The target was a putative zinc ribbon domain-containing protein from Eubacteriales, or possibly one domain of it. Its site combined loops with a helical stretch and was rich in aromatic and sulfur-containing side chains.

Target sequence: MNESNLIGHCTDLNSPYKFVQNYWVEDLLTEYERVKKLNIGEVTEIREAYPTYNYFHLTDPDNNVIEITGGYHICQSCGMAMHESDYGKNADESINTDYCKYCYPNGSFGKNETMEEMIESCVPFYVNEEFETAEEAREYLRRLYPTLKRWKK

Starting nanobody: QVQLQESGGGLEQPGGSLRLSCATSGVINSVAVYGWYRQAPGKQRELVATFAMFSSEKYADFVEGRFTISRDNAKNTVYLQMNGLRPEDTAVYYCHAESVDFRTGKTEDYWGQGTQVTVSS

Predicted starting complex, target first:
Amino acid sequence: MNESNLIGHCTDLNSPYKFVQNYWVEDLLTEYERVKKLNIGEVTEIREAYPTYNYFHLTDPDNNVIEITGGYHICQSCGMAMHESDYGKNADESINTDYCKYCYPNGSFGKNETMEEMIESCVPFYVNEEFETAEEAREYLRRLYPTLKRWKK
Amino acid sequence: QVQLQESGGGLEQPGGSLRLSCATSGVINSVAVYGWYRQAPGKQRELVATFAMFSSEKYADFVEGRFTISRDNAKNTVYLQMNGLRPEDTAVYYCHAESVDFRTGKTEDYWGQGTQVTVSS
Repeated sequence: MNESNLIGHCTDLNSPYKFVQNYWVEDLLTEYERVKKLNIGEVTEIREAYPTYNYFHLTDPDNNVIEITGGYHICQSCGMAMHESDYGKNADESINTDYCKYCYPNGSFGKNETMEEMIESCVPFYVNEEFETAEEAREYLRRLYPTLKRWKK
Repeated sequence: QVQLQESGGGLEQPGGSLRLSCATSGVINSVAVYGWYRQAPGKQRELVATFAMFSSEKYADFVEGRFTISRDNAKNTVYLQMNGLRPEDTAVYYCHAESVDFRTGKTEDYWGQGTQVTVSS
């Protein structure tokens, strides 16, 4: 796990906590799941404080707060949260952190679908894990996809 | 849970053809990638072909254009058409599925029981 000189601090001005410490990781999603499994304190959801700054908090039994921040990416084509192993690749084999390996395996999109076609293809992946019905998933994707790099105007 | 069952293997002569089938069932809507792998005795399992929902098919170099992966969505079946068979293609062929949870990035891998392909020398 690499440490970096990136600075992240708790921005909750109403926090009752005495101290906020921070720690940076290359793959925030993987660290989040690791910390949750340790069961060593209360863990928040991953939050976005501002563009390119994502974090979660761990509060220990003594009310010390640790802010863990790091690389956090969702696929800008299909919306999938990506671990480091899920990133797509450019034509020169370099890592592309904007798109997942399923959408962008080697420097181009595998299909030339419209946004609506991609939404319909992805709806089944959100049912049973996130939403009870296809319509709930579709409405979510219709709000999400216009914000993604591939579909944004 | 995803269930995979292969069929269509058997004995064939060099240059012959076989079509492998993989019946899929269960929570197949969450599957992002289907694949065929093979394992010869004493060797590691190796990729033959993949079919991803968002991209084109990919093949191992040794396929050399002889095999084709496909899916019939109406029958929920993945195929491997194998032409120009060679003795070195002799192996157990396994169907593979990778499911993905798009909110967490969590994946699960599922495998069939395998079907034997034997190409006489």

All structures and binding effects described here were computed, not measured. Residues are numbered sequentially along each chain, not by an antibody scheme.

The first round tested E98Y in CDR3, where the binder's Glu98 lay against target Tyr102 and hydrogen-bonded to it. Here the edit sharply lowered predicted binding. No reliable pose emerged, but a bulky ring probably could not reproduce the carboxylate's hydrogen bond.

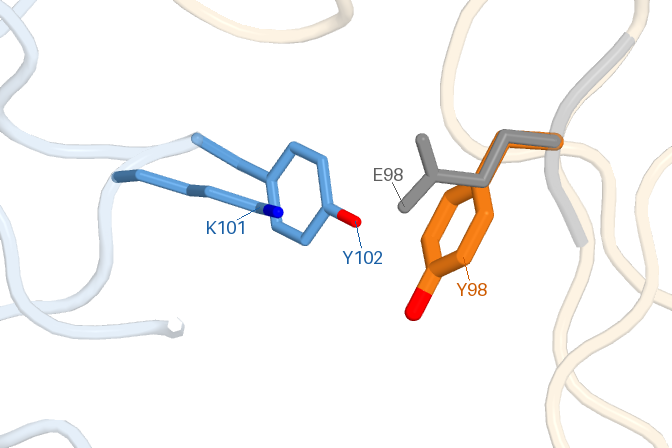
E98Y is overlaid on the earlier pose near target Lys101 and Tyr102, with the old side chain gray, the new one orange and target residues blue. In every panel, a dashed line is a polar contact in that particular model; the text counts only contacts that most of the models share.

V100Y replaced a CDR3 valine touching target Met80 and Tyr102. The resulting nanobody was predicted to bind about as tightly as the starting design, which was kept. The tyrosine hydrogen-bonded to target Asp86 and the Ala81 backbone but left Tyr102, so gains and losses may have cancelled.

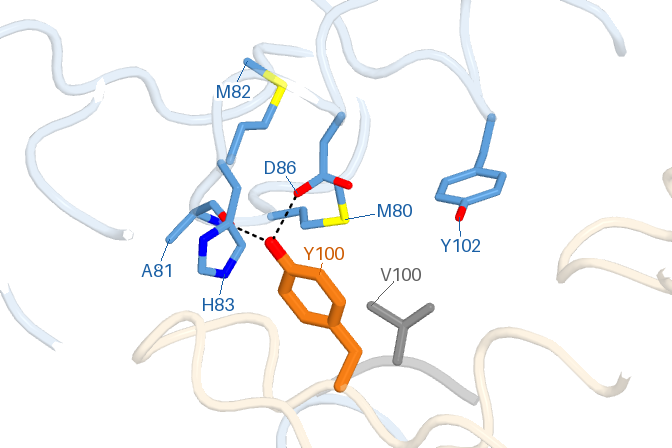
V100Y is shown with target Met80, Ala81, His83, Asp86 and Tyr102.

A52Y enlarged a CDR2 alanine that had no consistent partner. With it, the nanobody was expected to be a better binder, and it became the current lead. The new residue met target Tyr102 and Pro105 and made a backbone hydrogen bond to Lys111, while binder Ser55 and Ser56 gained bonds to the target backbone. The ring probably filled unused space and settled the loop.

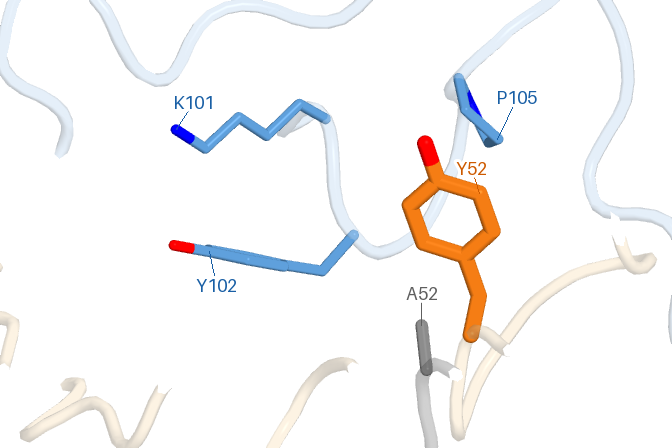
A52Y is shown with target Lys101, Tyr102 and Pro105.

Before N29L/V31F/R103V, binder Asn29 touched target Pro124, the valine grazed Phe125, and the arginine lay against Tyr126, Phe131 and Tyr140 with a salt bridge to Glu130. For this combination, the model expected binding to fall. Binder Leu29 found no steady partner, Phe31 gained nothing, and Val103 lost the salt bridge and target Tyr140. No single edit could be blamed.

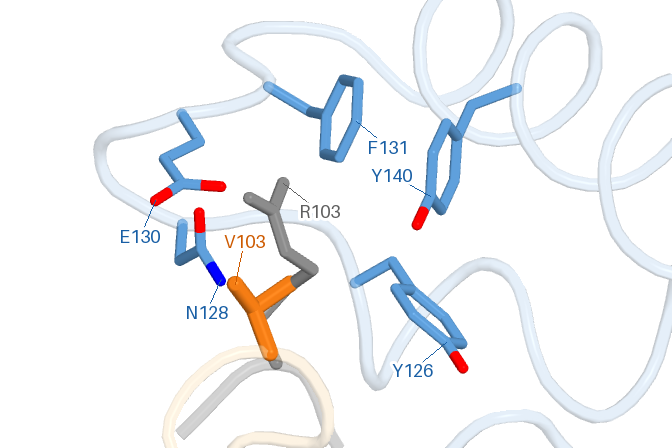
R103V is shown with target Tyr126, Glu130, Phe131 and Tyr140.

Y52E/S55A/F102P changed the tyrosine on target Tyr102 and Pro105, a serine bonded to the Phe109 backbone, and a phenylalanine nestled among Cys78, Met80, Phe125 and Tyr126. Introducing these edits brought a steep decline in predicted binding. The nanobody adopted a different pose, with its Pro102 against target Tyr53. Losing two rings, along with a backbone hydrogen-bond donor that proline lacks, plausibly unseated it.

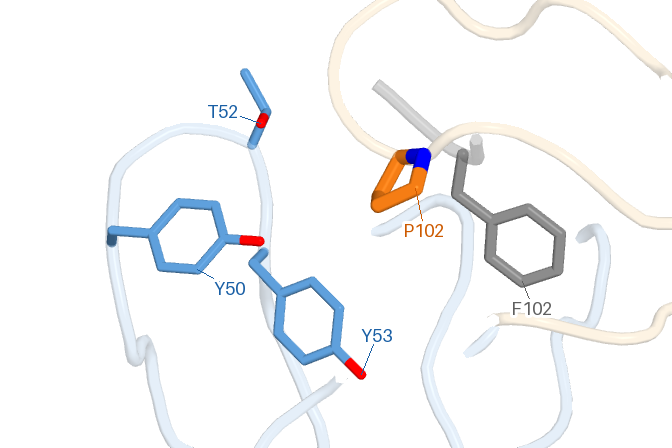
F102P is shown near target Tyr50, Thr52 and Tyr53, with the old binder overlaid on the new pose.

S56Y/V100G/T107Y altered a serine bonded to the target's Gly110 backbone, the valine on Met80 and Tyr102, and a threonine brushing Tyr102. Here the edits greatly lowered computed binding. Without a dependable pose, contacts could not explain the result, though glycine may have removed useful packing.

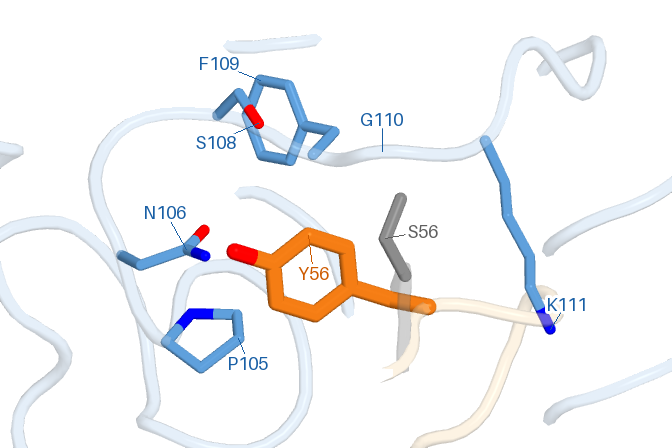
S56Y is overlaid on the earlier pose near target Pro105, Ser108 and Gly110.

S55M was evaluated alone, replacing the serine that touched target Pro105 and bonded to the Phe109 backbone. The result was predicted to bind far more loosely than the current lead. Methionine reached target Pro105 and Gly110, but the serine's bond vanished, as did backbone bonds from binder Tyr52 and Met53 to target Lys111. The longer side chain probably crowded the loop.

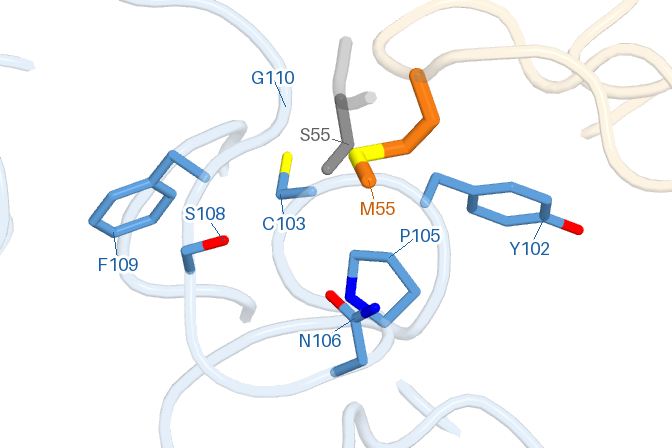
S55M is shown with target Pro105, Phe109 and Gly110.

V31I/S55G/R103P revisited that serine, the valine grazing target Phe125, and the arginine paired with target Glu130. With these edits the nanobody was modelled as a better binder, and all three were carried forward. Binder Pro103 kept target Tyr126, Ile31 stayed peripheral, and Gly55 had no steady contact, while binder Lys58 gained a bond to the target's Pro105 backbone. Glycine and proline may have favored suitable loop shapes, though neither was isolated.

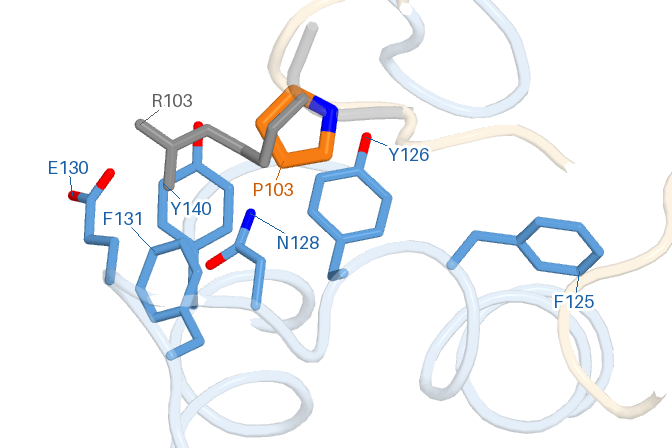
R103P is shown with target Tyr126, Glu130, Phe131 and Tyr140.

I31L/V100L/K106R changed the isoleucine skirting target Phe125, the valine on Met80 and Tyr102, and a lysine just reaching Glu33 and His83. For this set, the model expected binding to fall steeply. Both leucines kept their predecessors' partners, but binder Arg106 came close to target Lys37. Repulsion between these positive charges may have contributed.

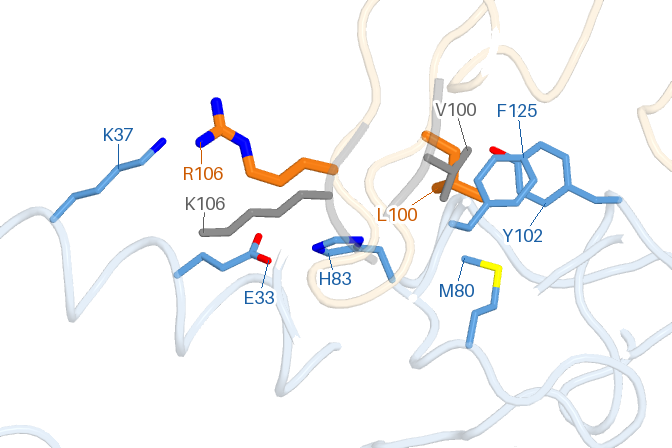
V100L/K106R is shown with target Glu33, Lys37, Met80, His83 and Tyr102.

D101N neutralized a CDR3 aspartate hydrogen-bonded to target Asn128. Introducing it produced no appreciable shift in predicted binding, and the current lead stood. The asparagine only brushed target Phe125, Asn128 and Glu129, suggesting that neither the charge nor the bond was essential.

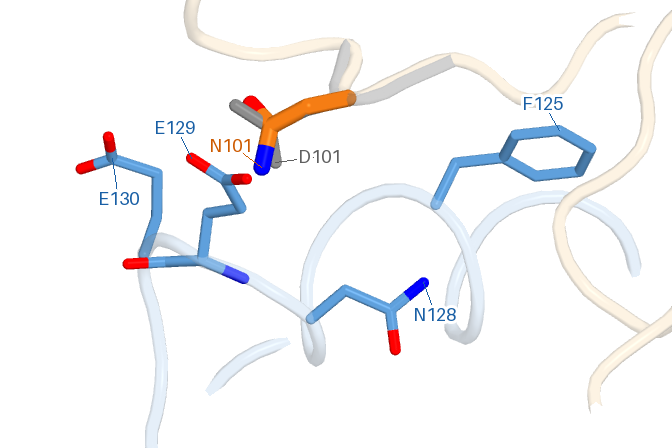
D101N is shown with target Phe125, Asn128 and Glu129.

Y52F/F54L/E98F replaced the tyrosine on target Lys101, Tyr102 and Pro105, a phenylalanine on Cys103 and Met118, and the glutamate bonded to Tyr102. Here the edits severely lowered modelled binding. No trustworthy pose remained. As in the first round, a ring had displaced binder Glu98, making that edit a suspect without clearing the others.

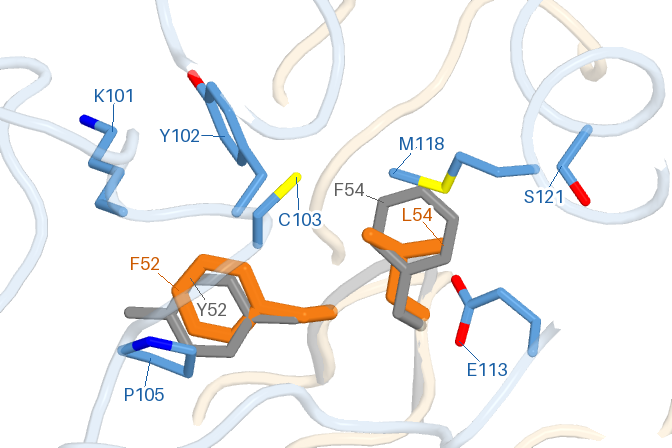
Y52F/F54L is overlaid on the earlier pose near target Tyr102, Cys103, Pro105 and Met118.

Y52V/S56L/F102L/T107V put aliphatic side chains in place of the tyrosine and serine on target Pro105, the phenylalanine against Met80, Phe125 and their neighbors, and the threonine near Tyr102. The resulting nanobody was predicted to bind much more loosely than the current lead. The pose shifted, and none of the new residues held a steady contact. Hydrophobicity alone apparently could not replace the broad aromatic faces.

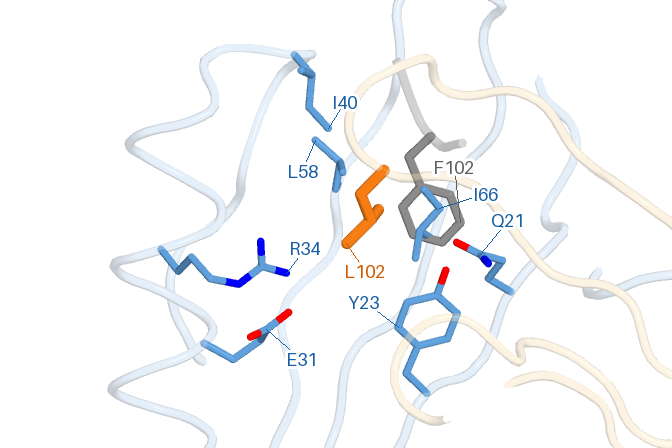
F102L is shown near target Tyr23, Arg34 and Ile40, with the old binder overlaid on the new pose.

M53V/S56N/K58D/T107S changed a methionine on target Phe125, the serine on Pro105, a lysine engaging Pro105 and Asn106, and the threonine grazing Tyr102. With these edits the nanobody was expected to bind better, and it became the current lead. New hydrogen bonds joined the binder's Val53 backbone to target Lys111, its Asn56 to the target's Ser108 backbone, and its Asp58 to target Asn106. Binder Phe54 also gained target Tyr102, Cys122 and Phe125, suggesting that the edits together seated CDR2 more closely.

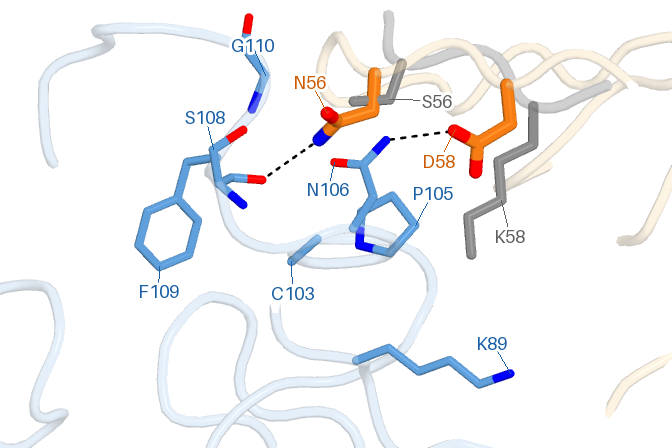
S56N/K58D is shown with target Pro105, Asn106 and Ser108.

I31M exchanged the CDR1 isoleucine at the edge of target Phe125. For this edit, the model expected binding to hold, and isoleucine was retained. Methionine made the same glancing contact, probably too slight to matter.

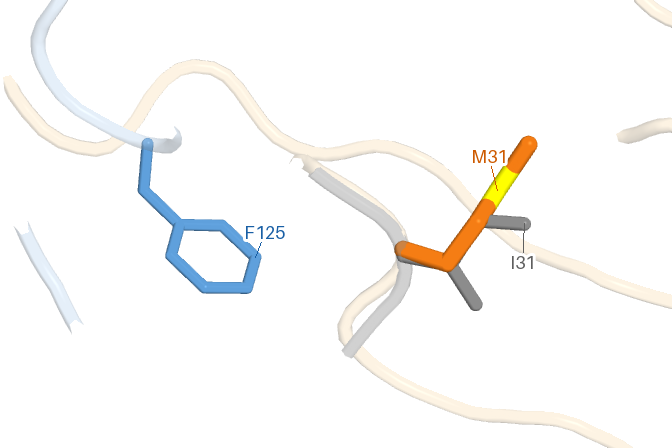
I31M is shown with target Phe125.

Y52M/N56Y/D101V/P103R replaced the tyrosine spanning target Lys101, Tyr102 and Pro105, the hydrogen-bond partners of target Ser108 and Asn128, and the proline on Tyr126. Introducing them gave a decline in computed binding. Binder Arg103 recovered its salt bridge to target Glu130, but both hydrogen bonds disappeared and the methionine touched only target Tyr102. The restored ion pair apparently could not offset the other changes.

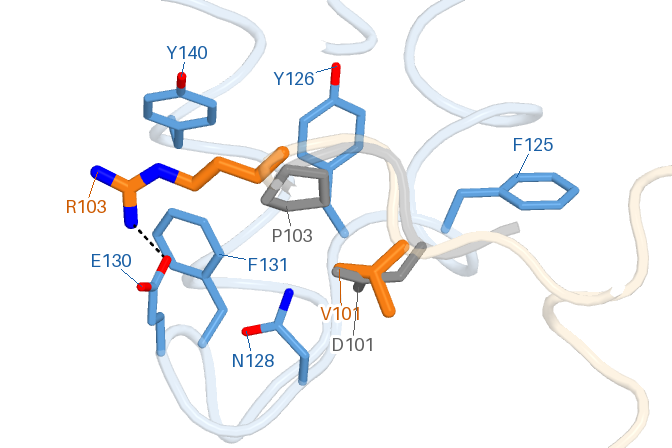
D101V/P103R is shown with target Tyr126, Asn128, Glu130 and Phe131.

D101T returned to the aspartate bonded to target Asn128. Here the edit lowered predicted binding. Threonine touched that residue without bonding, and binder Asn56 lost its hold on target Pro105 and the Ser108 backbone, though it bonded to that serine another way. Since asparagine had been tolerated at position 101, threonine's branching near the backbone was a likelier cause than the missing bond.

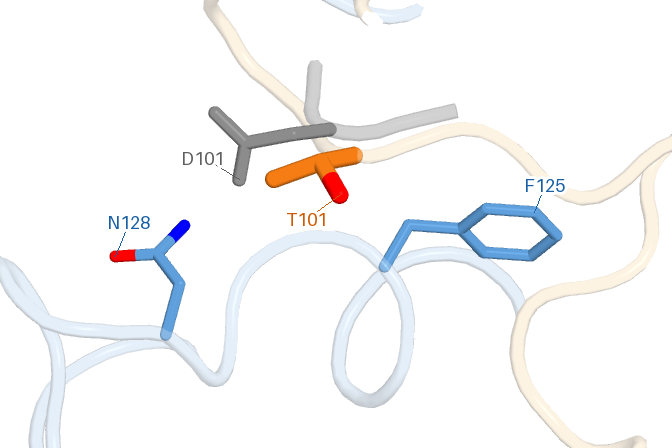
D101T is shown with target Phe125 and Asn128.

A32L/V33Q/N56Y/G105I enlarged two CDR1 residues resting on target Tyr102, the asparagine bonded to Ser108, and a glycine whose backbone bonded to His83. The result was modelled as a far looser binder than the current lead. It could not be placed reliably, so crowding at these close contacts remained a conjecture.

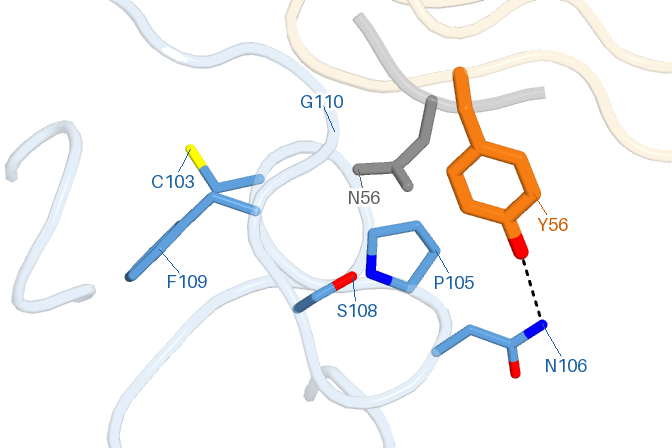
N56Y is shown with target Pro105, Asn106 and Ser108.

A32W/F54M/T104R altered the alanine on target Tyr102 and Phe125, the phenylalanine contacting both those rings plus Cys103, Met118 and Cys122, and a threonine skimming Glu33 and His83. With these edits the nanobody was expected to be a much poorer binder. No credible pose was found. Tryptophan may have been too large, or methionine an inadequate substitute for the ring.

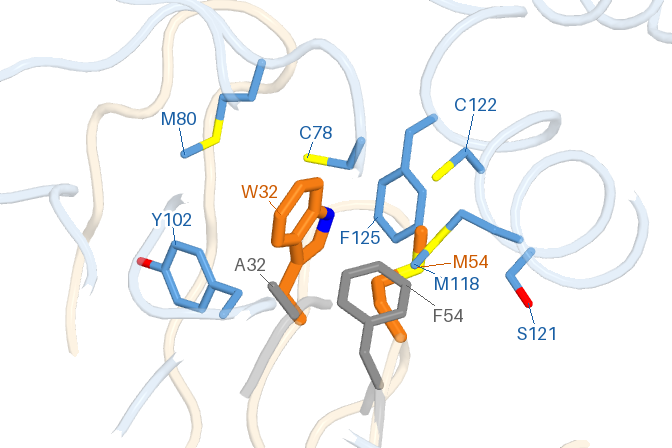
A32W/F54M is shown with target Tyr102, Met118, Cys122 and Phe125.

The best design overall carried V31I/A52Y/M53V/S55G/S56N/K58D/R103P/T107S. It was predicted to bind far better than the starting nanobody, through a confidently modelled interface.

Final sequence: QVQLQESGGGLEQPGGSLRLSCATSGVINSIAVYGWYRQAPGKQRELVATFYVFGNEDYADFVEGRFTISRDNAKNTVYLQMNGLRPEDTAVYYCHAESVDFPTGKSEDYWGQGTQVTVSS

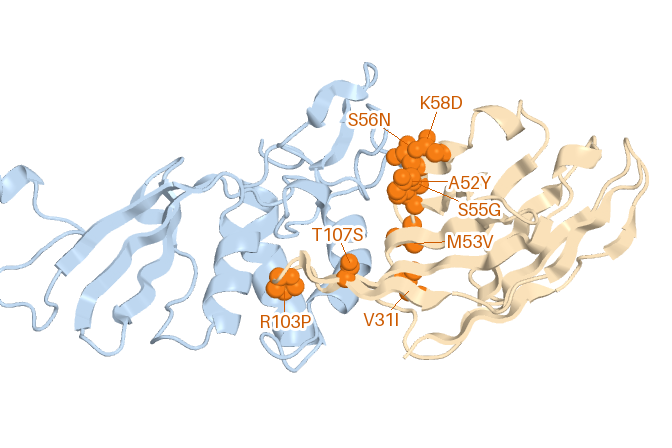
The final complex is shown with the target pale blue, the binder pale orange and side chains that differ from the start as orange spheres.

The predictions favored a binder with three aromatic anchors: Tyr52 against target Tyr102 and Pro105, Phe54 against target Met118, Cys122 and Phe125, and Phe102 among target Cys78, Met80, Phe125 and Tyr126. Only the first was tested by a single edit. They also favored binder Glu98 as the hydrogen-bond partner of target Tyr102, with compact binder residues Ala32, Val33 and Val100 around that ring, although position 100 tolerated tyrosine.

In CDR2, the preferred combination had a very small residue at 55 and short polar side chains at 56 and 58. In CDR3, aspartate or asparagine suited 101, and proline served at 103 without a salt bridge. The changes to avoid were a ring at 98, bulk at 55 and branching near the backbone at 101. On the weaker evidence of combined edits, the predictions also disfavored removing the aromatic anchors, enlarging binder Ala32, or placing arginine near target Lys37.